The target is a fibronectin type-III domain-containing protein from Xiphophorus maculatus.

Target sequence: GVKQVVTNLSVFNVTTSSLFVYWTKPKGNSSFYRVHWKGGRINDQINVSETSLTISNLTAGEQYTITVSAVAADKLTEGKSETVVIYTSK

Starting binder sequence: SEAELYAAIDELLAGESPRLRRRVRRAAARKDFDRFARLIVRPLMEIDEEYRRRLHRRLQRGVEEMRQ

Predicted starting complex, target first:
């Protein structure tokens, strides 16, 4: 079937320990978004219903890979992930 | 500069209510940048992609400069 892809994944307000991410909702009906971030010893994820998230408790001066995917209401369809790579401030 | 941040804010919010503009400017003045970010997401998502990227960069630079 047609995969729903999050677009325009962007990072804002990067500090030593946090960052804000936001993205464009894909067309069609989605139930939630899965946000995953990994850097150093941190490897976490969360499901959110909104198109933005503040990620906290990060390690300063560390590279993070952040991925976001949309999950359809049937929970059987997960779209292709959108990914950004960013360093937190030192 | 701070002036450049407020110029970018006013540009982004030109079609928005005066109330939203005041809330965003107040958040910036207080350096409450998490609240600032949450308030501008919708306006940013309502402009075209190329323009959003340019304003995002200006806003981000302004925030970084105010944080020192």
């Amino acid at each position: 079937g047609v995969k729903q892809v999050v677009t325009n994944l962007s990072v804002f307000n990067v500090t030593t320990s946090s960052l804000f991410v936001y993205w464009t909702k894909p067309k069609g009906n989605s139930s939630f978004y899965r946000v995953h971030w990994k850097g150093g010893r941190i490897n976490d994820q969360i499901n959110v219903s909104e198109t933005s998230l503040t990620i906290s408790n990060l390690t300063a001066g560390e590279q993070y890979t952040i991925t976001v995917s949309a999950v359809a209401a049937d929970k059987l369809t997960e779209g292709k992930s959108e990914t950004v790579v960013i360093y937190t401030s030192k | 500069s701070e002036a450049e941040l407020y110029a970018a804010i006013d540009e982004l919010l030109a079609g928005e209510s005066p109330r939203l503009r005041r809330r965003v400017r107040r958040a910036a003045a207080r350096k409450d940048f998490d609240r600032f970010a949450r308030l501008i997401v919708r306006p940013l998502m309502e402009i075209d992609e190329e323009y959003r990227r340019r304003l995002h960069r200006r806003l981000q630079r302004g925030v970084e400069e105010m944080r020192q």

Every structure and outcome here comes from computation, and no affinity has been measured.

## Candidate 1

Problem: How do the binder mutations His56Val and Arg67Leu alter the predicted interaction with the target?

Solution: The predicted interaction is greatly diminished. In the binder's fourth helix, His56 lies against target Phe12 and Tyr22 and hydrogen-bonds to Tyr22 and the Val11 backbone. Arg67 hydrogen-bonds to target Asn13 and the Val14 backbone. Neither new side chain can form such bonds, and no reliable complex emerges. The starting binder remains the parent sequence, the best design so far.

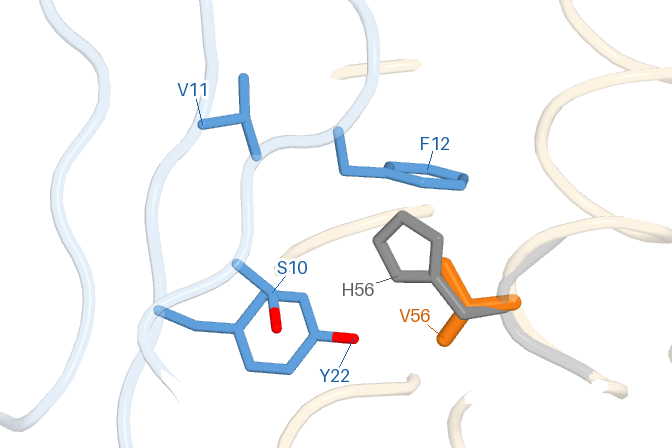
His56Val is overlaid on the earlier pose near target Ser10, Val11, Phe12 and Tyr22, with the old side chain gray, the new one orange and target residues blue. Each close-up shows one of several predicted models, with close polar atoms joined by dashes; the description keeps to bonds found in a majority of the models.

## Candidate 2

Problem: Report the expected binding of Asp34Ile with Ala37Asn, relative to the parent sequence.

Solution: It is likely to be severely impaired. In the binder's third helix, Asp34 hydrogen-bonds to target Thr54, while Ala37 nestles against target Phe12 and Phe20. The variant has no dependable placement. Removing a polar partner or putting an amide against aromatic rings could each be responsible.

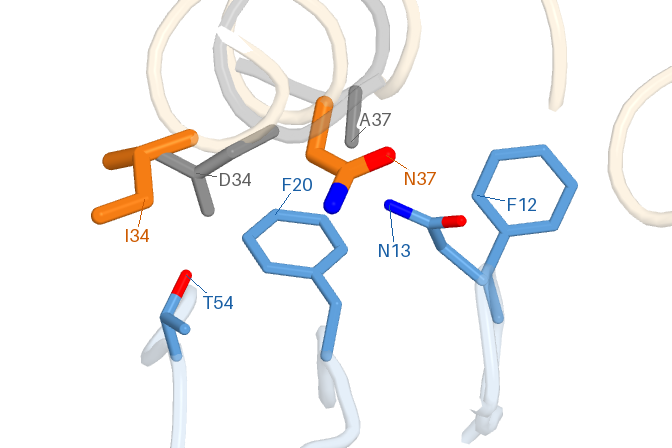
Asp34Ile and Ala37Asn are shown with target Phe12, Asn13, Phe20 and Thr54.

## Candidate 3

Problem: If you tried Arg67Leu alone, what would you anticipate for binding?

Solution: A predicted improvement. Leucine gives up arginine's hydrogen bonds but rests against target Asn13, Val14, Thr15 and Ser89, and this packing may compensate. Elsewhere, binder Phe33 reaches target Val14, and Leu44 meets target Phe12 as Phe36 and Val63 leave it. The result points to His56Val as the liability in candidate 1. This candidate becomes the parent sequence.

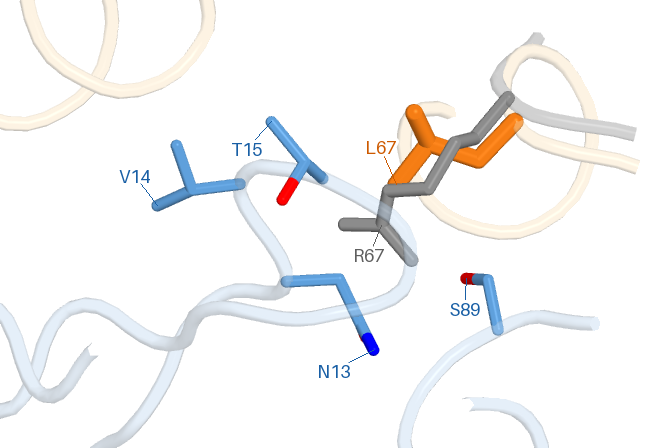
Arg67Leu is shown with target Asn13, Val14, Thr15 and Ser89, with the old binder overlaid on the new pose.

## Candidate 4

Problem: Does Glu64Gly tend to improve or spoil predicted binding?

Solution: It seems to do neither. Glu64, in the fourth helix, leans against target Asn13, whereas glycine only grazes target Ser89. The glutamate contact apparently contributes little, and the parent sequence is kept.

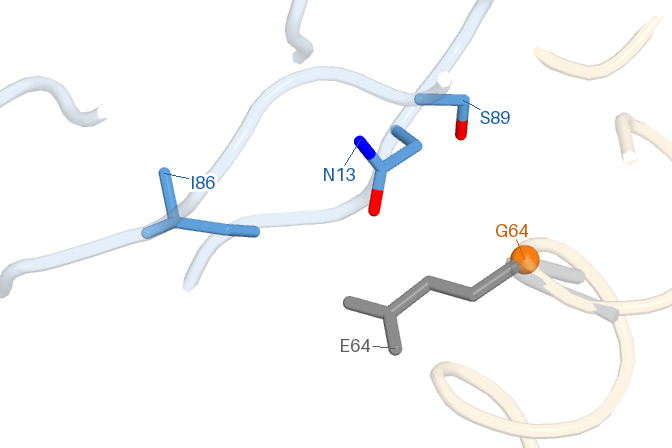
Glu64Gly is shown with target Asn13, Ile86 and Ser89.

## Candidate 5

Problem: With Ala37Leu, is the binder predicted to become less sticky toward the target?

Solution: Yes, less sticky in the model. In this parent, Ala37 touches target Phe20. Leucine reaches Phe12 too, and binder Gln60 gains a hydrogen bond to the target's Asn13 backbone. However, binder Arg38 loses its bond to target Thr54, Ile40 leaves target Phe12, and Leu67 leaves target Asn13. The extra bulk may unsettle other contacts in this setting, and the mutation is not adopted.

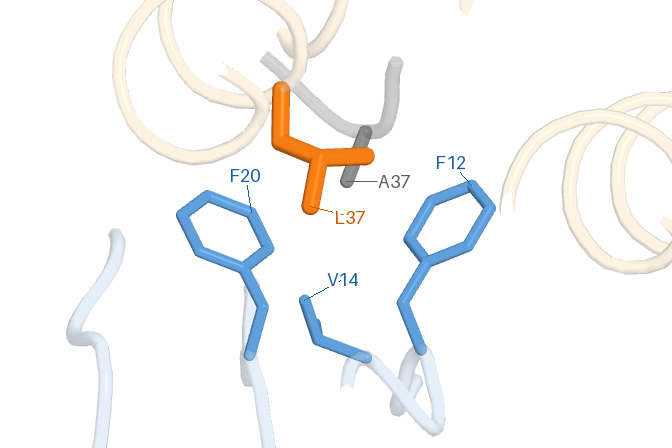
Ala37Leu is shown with target Phe12, Val14 and Phe20.

## Candidate 6

Problem: State how His56Arg with Val63Tyr alters the modelled interaction.

Solution: The modelled interaction is sharply diminished, and the binder's position becomes uncertain. His56 fits among target Ser10, Val11, Phe12 and Tyr22, and the longer arginine may be unable to reproduce its hydrogen-bond geometry. Tyrosine also adds considerable bulk where Val63 meets target Asn13, so neither mutation can be singled out.

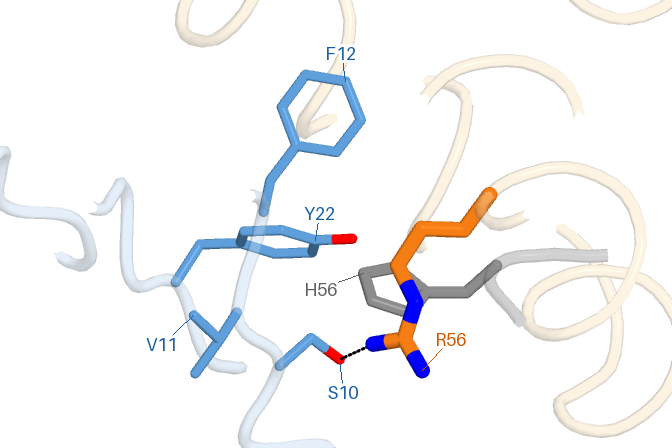
His56Arg is shown with target Ser10, Val11, Phe12 and Tyr22.

## Candidate 7

Problem: What binding outcome is expected for Arg38Asp with Leu44Phe?

Solution: Binding is likely to be far poorer than for the parent sequence. In the third helix, Arg38 lies along target Phe20 and hydrogen-bonds to Thr54, but the short, oppositely charged aspartate holds no lasting contact. Position 44 moves from target Phe12 to Phe20 and Tyr22. The whole binder shifts, with Asp34 trading target Thr54 for Thr15 and Ser18, and Val41 leaving target Tyr22. Either mutation could drive this rearrangement.

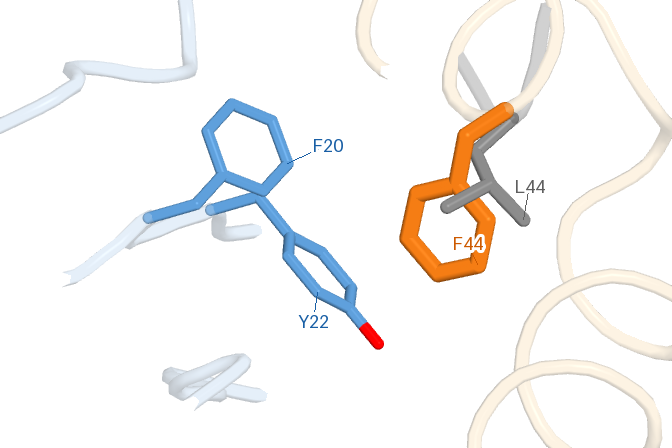
Leu44Phe is shown with target Phe20 and Tyr22, with the old binder overlaid on the new pose.

## Candidate 8

Problem: What would you anticipate from combining His56Val and Glu64Leu?

Solution: A steep predicted decline, without a trustworthy bound structure. Valine cannot make histidine's hydrogen bonds to target Val11 and Tyr22, and leucine replaces the glutamate beside target Asn13. Since position 64 tolerates glycine, His56Val is the stronger suspect, although leucine is untested there on its own.

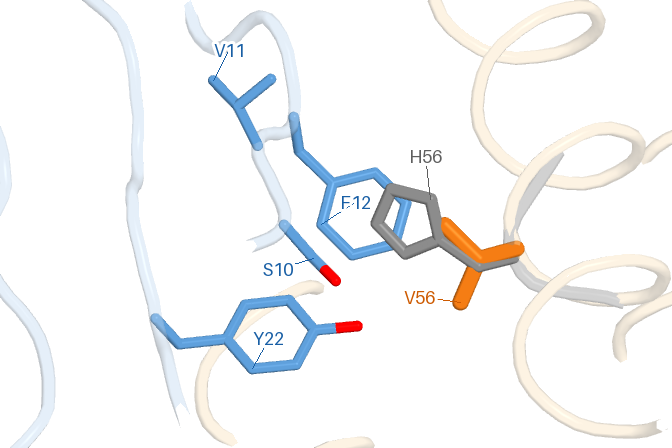
His56Val is overlaid on the earlier pose beside target Ser10, Val11, Phe12 and Tyr22.

## Candidate 9

Problem: Would Arg38Tyr tend to help or harm predicted binding?

Solution: It harms predicted binding badly. Tyrosine lacks arginine's hydrogen bond to target Thr54 and only brushes Phe20. New contacts from binder Gln60 to target Asn13 and from Val63 to target Phe12 do not compensate. A rigid ring seems a poor substitute for the flexible, charged chain.

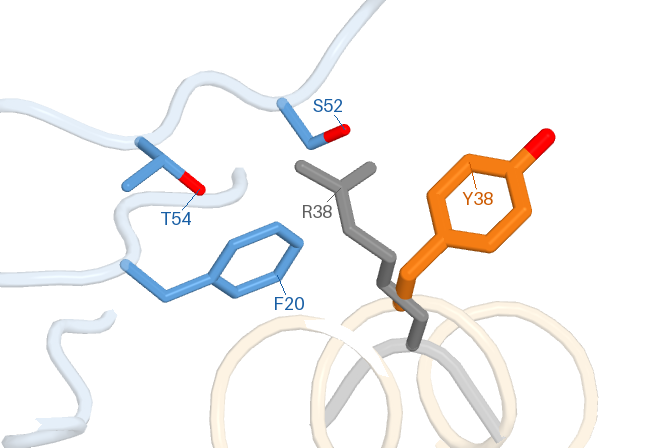
Arg38Tyr is shown with target Phe20, Ser52 and Thr54.

## Candidate 10

Problem: Do Glu49Ser and His56Ile together make the modelled binder less sticky?

Solution: Yes, it is predicted to be much less sticky, and no convincing complex forms. Glu49, early in the fourth helix, touches Asn8 in a target loop, which serine may be too short to reach. Isoleucine offers no hydrogen bonds to target Val11 or Tyr22. This fits the other His56 replacements, though the two effects are not separated.

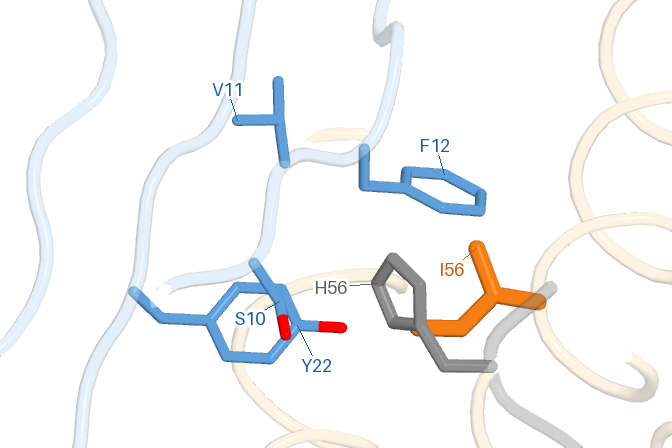
His56Ile is shown with target Ser10, Val11, Phe12 and Tyr22.

## Candidate 11

Problem: How does Ile40Tyr with Leu67Arg change the predicted interaction?

Solution: The predicted interaction is greatly diminished, with no well-defined binding mode. Ile40, in the third helix, contacts target Phe12, and Leu67 covers target Asn13 through Thr15 and Ser89. The starting binder docks with Arg67, so crowding by tyrosine near Phe12 is a plausible, though unproven, cause.

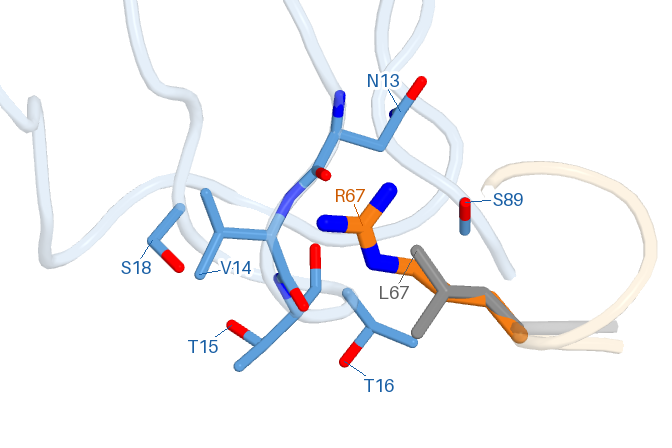
Leu67Arg is overlaid on the earlier pose near target Asn13, Val14, Thr15 and Ser89.

## Candidate 12

Problem: Report the expected binding of His56Phe relative to the parent sequence.

Solution: It is likely to be heavily impaired. Phenylalanine still sits against target Ser10, Phe12 and Tyr22, but the hydrogen bonds to Tyr22 and the Val11 backbone disappear. Binder Arg52 also loses touch with target Asn8. This single mutation suggests that a ring is not enough, and that histidine's nitrogens and their placement matter.

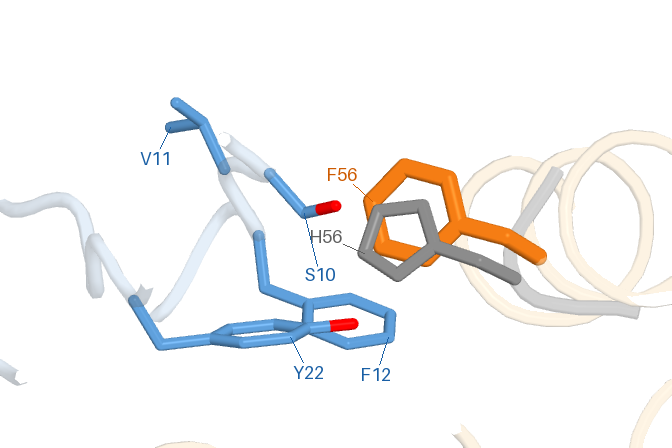
His56Phe is shown with target Ser10, Val11, Phe12 and Tyr22.

## Candidate 13

Problem: If you tried Glu49Gln with Gln60Met, what would you anticipate?

Solution: A large decline in predicted binding. Glutamine at 49 keeps only a faint contact with target Asn8, and binder Arg52 loses that residue. Midway along the fourth helix, methionine touches target Phe12 just as Gln60 does. These modest changes do not readily explain so large a drop, or show which mutation causes it.

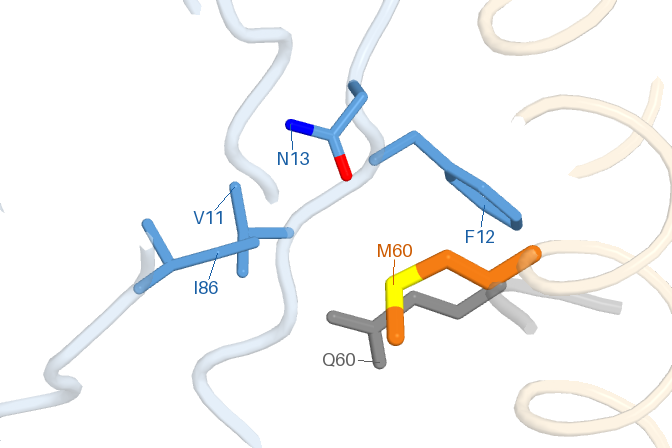
Gln60Met is shown with target Val11, Phe12, Asn13 and Ile86.

## Candidate 14

Problem: Does Arg38Met tend to improve or spoil binding in the model?

Solution: It spoils modelled binding severely. Methionine preserves the contact with target Phe20 but cannot replace the hydrogen bond to Thr54, and binder Leu67 loses target Asn13 and Ser89. Together with the aspartate and tyrosine results, this suggests that arginine's charged, polar tip supplies something that packing alone does not.

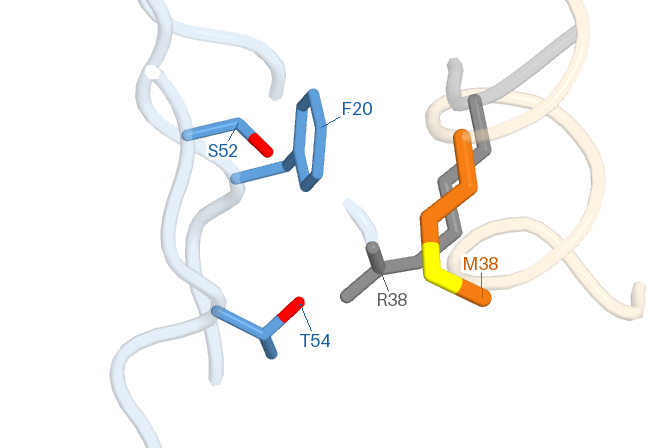
Arg38Met is shown with target Phe20, Ser52 and Thr54.

## Candidate 15

Problem: With Met45Leu and Val63Ile, is the binder expected to become less sticky?

Solution: No, it is predicted to become stickier. At the end of the third helix, leucine keeps methionine's contact with target Tyr22 but gives up Thr24. Position 63 switches from target Asn13 to Phe12, while Leu67 loses target Asn13 and Ser89. Branched hydrocarbon side chains may fit the aromatic rings better, but neither mutation can take sole credit. Both enter the parent sequence.

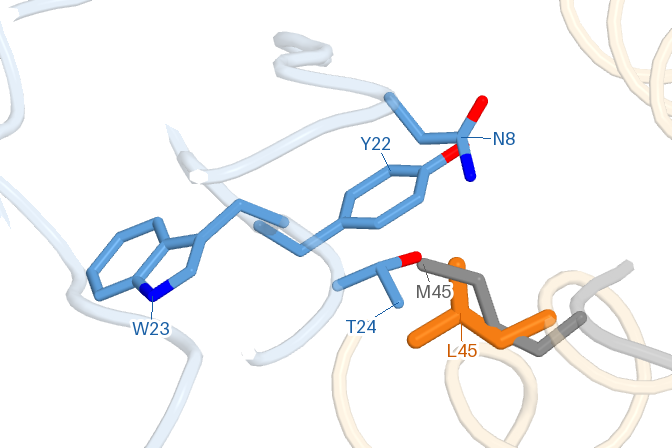
Met45Leu is shown with target Asn8, Tyr22, Trp23 and Thr24.

## Candidate 16

Problem: State how Leu45Phe alters the computed interaction.

Solution: The computed interaction is diminished. Phenylalanine retains target Tyr22 and adds Asn8, yet binder His56 no longer lies closely against target Ser10 and Val11. The larger ring may gain a peripheral contact at the expense of a more valuable fit. Leu45 stays.

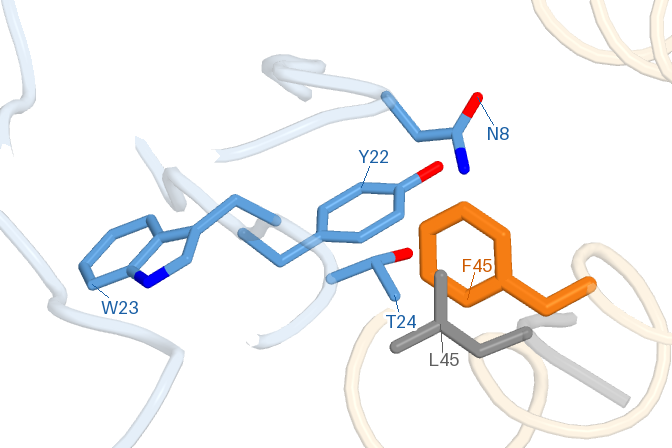
Leu45Phe is shown with target Asn8, Tyr22, Trp23 and Thr24.

## Candidate 17

Problem: How is Ile63Ala expected to bind compared with the parent sequence?

Solution: It is likely to bind far less well. Alanine scarcely reaches target Phe12, which isoleucine contacts. Binder Phe36 gains a contact with that ring, but Leu44 loses one, and His56 loses its packing against target Ser10 and Val11. A substantial aliphatic side chain at 63 may help seat the binder, so Ile63 stays.

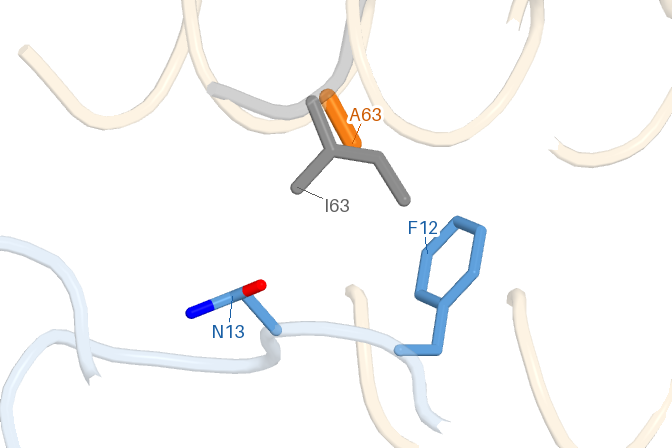
Ile63Ala is shown with target Phe12 and Asn13.

## Candidate 18

Problem: What would you anticipate from adding Ala37Leu and Leu67Arg to the parent sequence?

Solution: An improvement in predicted binding. Leu37 spans target Phe12 and Phe20, where alanine touches only Phe20. Arg67 gives up leucine's contact with target Thr15, keeps Val14, and hydrogen-bonds to Ser89 and the backbones of Asn13 and Val14. Binder Phe33 leaves target Val14, Ile40 leaves target Phe12, and Arg38 loses its bond to target Thr54.

The last two losses also occur in candidate 5, so they cannot by themselves explain that decline. Ala37Leu alone and Arg67 in place of leucine each fare worse in earlier comparisons, suggesting that their value depends on each other or on Leu45 and Ile63. Both mutations are kept.

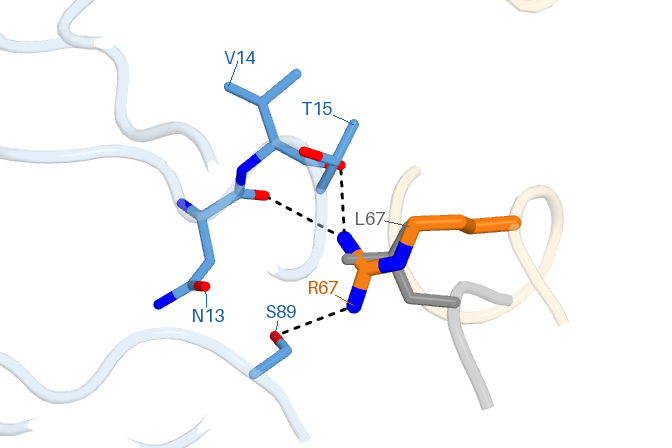
Leu67Arg is shown with target Asn13, Val14, Thr15 and Ser89.

## What the predictions favor

Candidate 18 is the best design overall, with a confidently modelled interface and far better predicted binding than the starting binder. It carries Ala37Leu, Met45Leu and Val63Ile, with the original Arg67 restored.

Final binder sequence: SEAELYAAIDELLAGESPRLRRRVRRAAARKDFDRFLRLIVRPLLEIDEEYRRRLHRRLQRGIEEMRQ

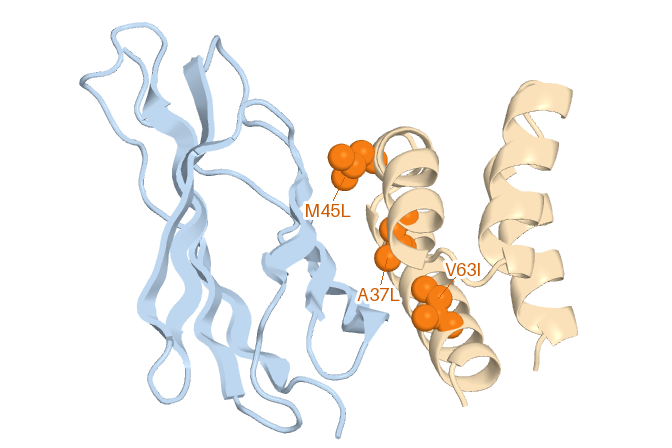
The final complex shows the target in pale blue and the binder in pale orange, with side chains that differ from the start as orange spheres.

The predictions favor covering the target's aromatic strand residues Phe12, Phe20 and Tyr22 with medium-sized aliphatic side chains, here binder Leu37, Val41, Leu44, Leu45 and Leu59. Leu37 is favored only in the final combination. Isoleucine is much preferred to alanine at 63, although it has no clear target contact in the final model.

Around this patch, the predictions favor well-placed polar groups. Binder His56 bonds to target Tyr22 and the Val11 backbone, and every candidate replacing it fares far worse. Arg38 is also best retained, even though its bond to target Thr54 is absent from the final model and cannot be the whole explanation. Binder Asp34 bonds to that threonine, Arg52 to target Ser10 and Tyr22, and Gln60 to the target's Asn13 backbone. Position 67 can use leucine for packing or arginine for hydrogen bonds, depending on the rest of the binder, while position 64 tolerates glycine.

The predictions argue against replacing His56 or Arg38, shrinking position 63 to alanine, or placing an aromatic ring at 45. Aromatic replacements at 40, 44 and 63 are suspect too, though they appear only alongside other mutations.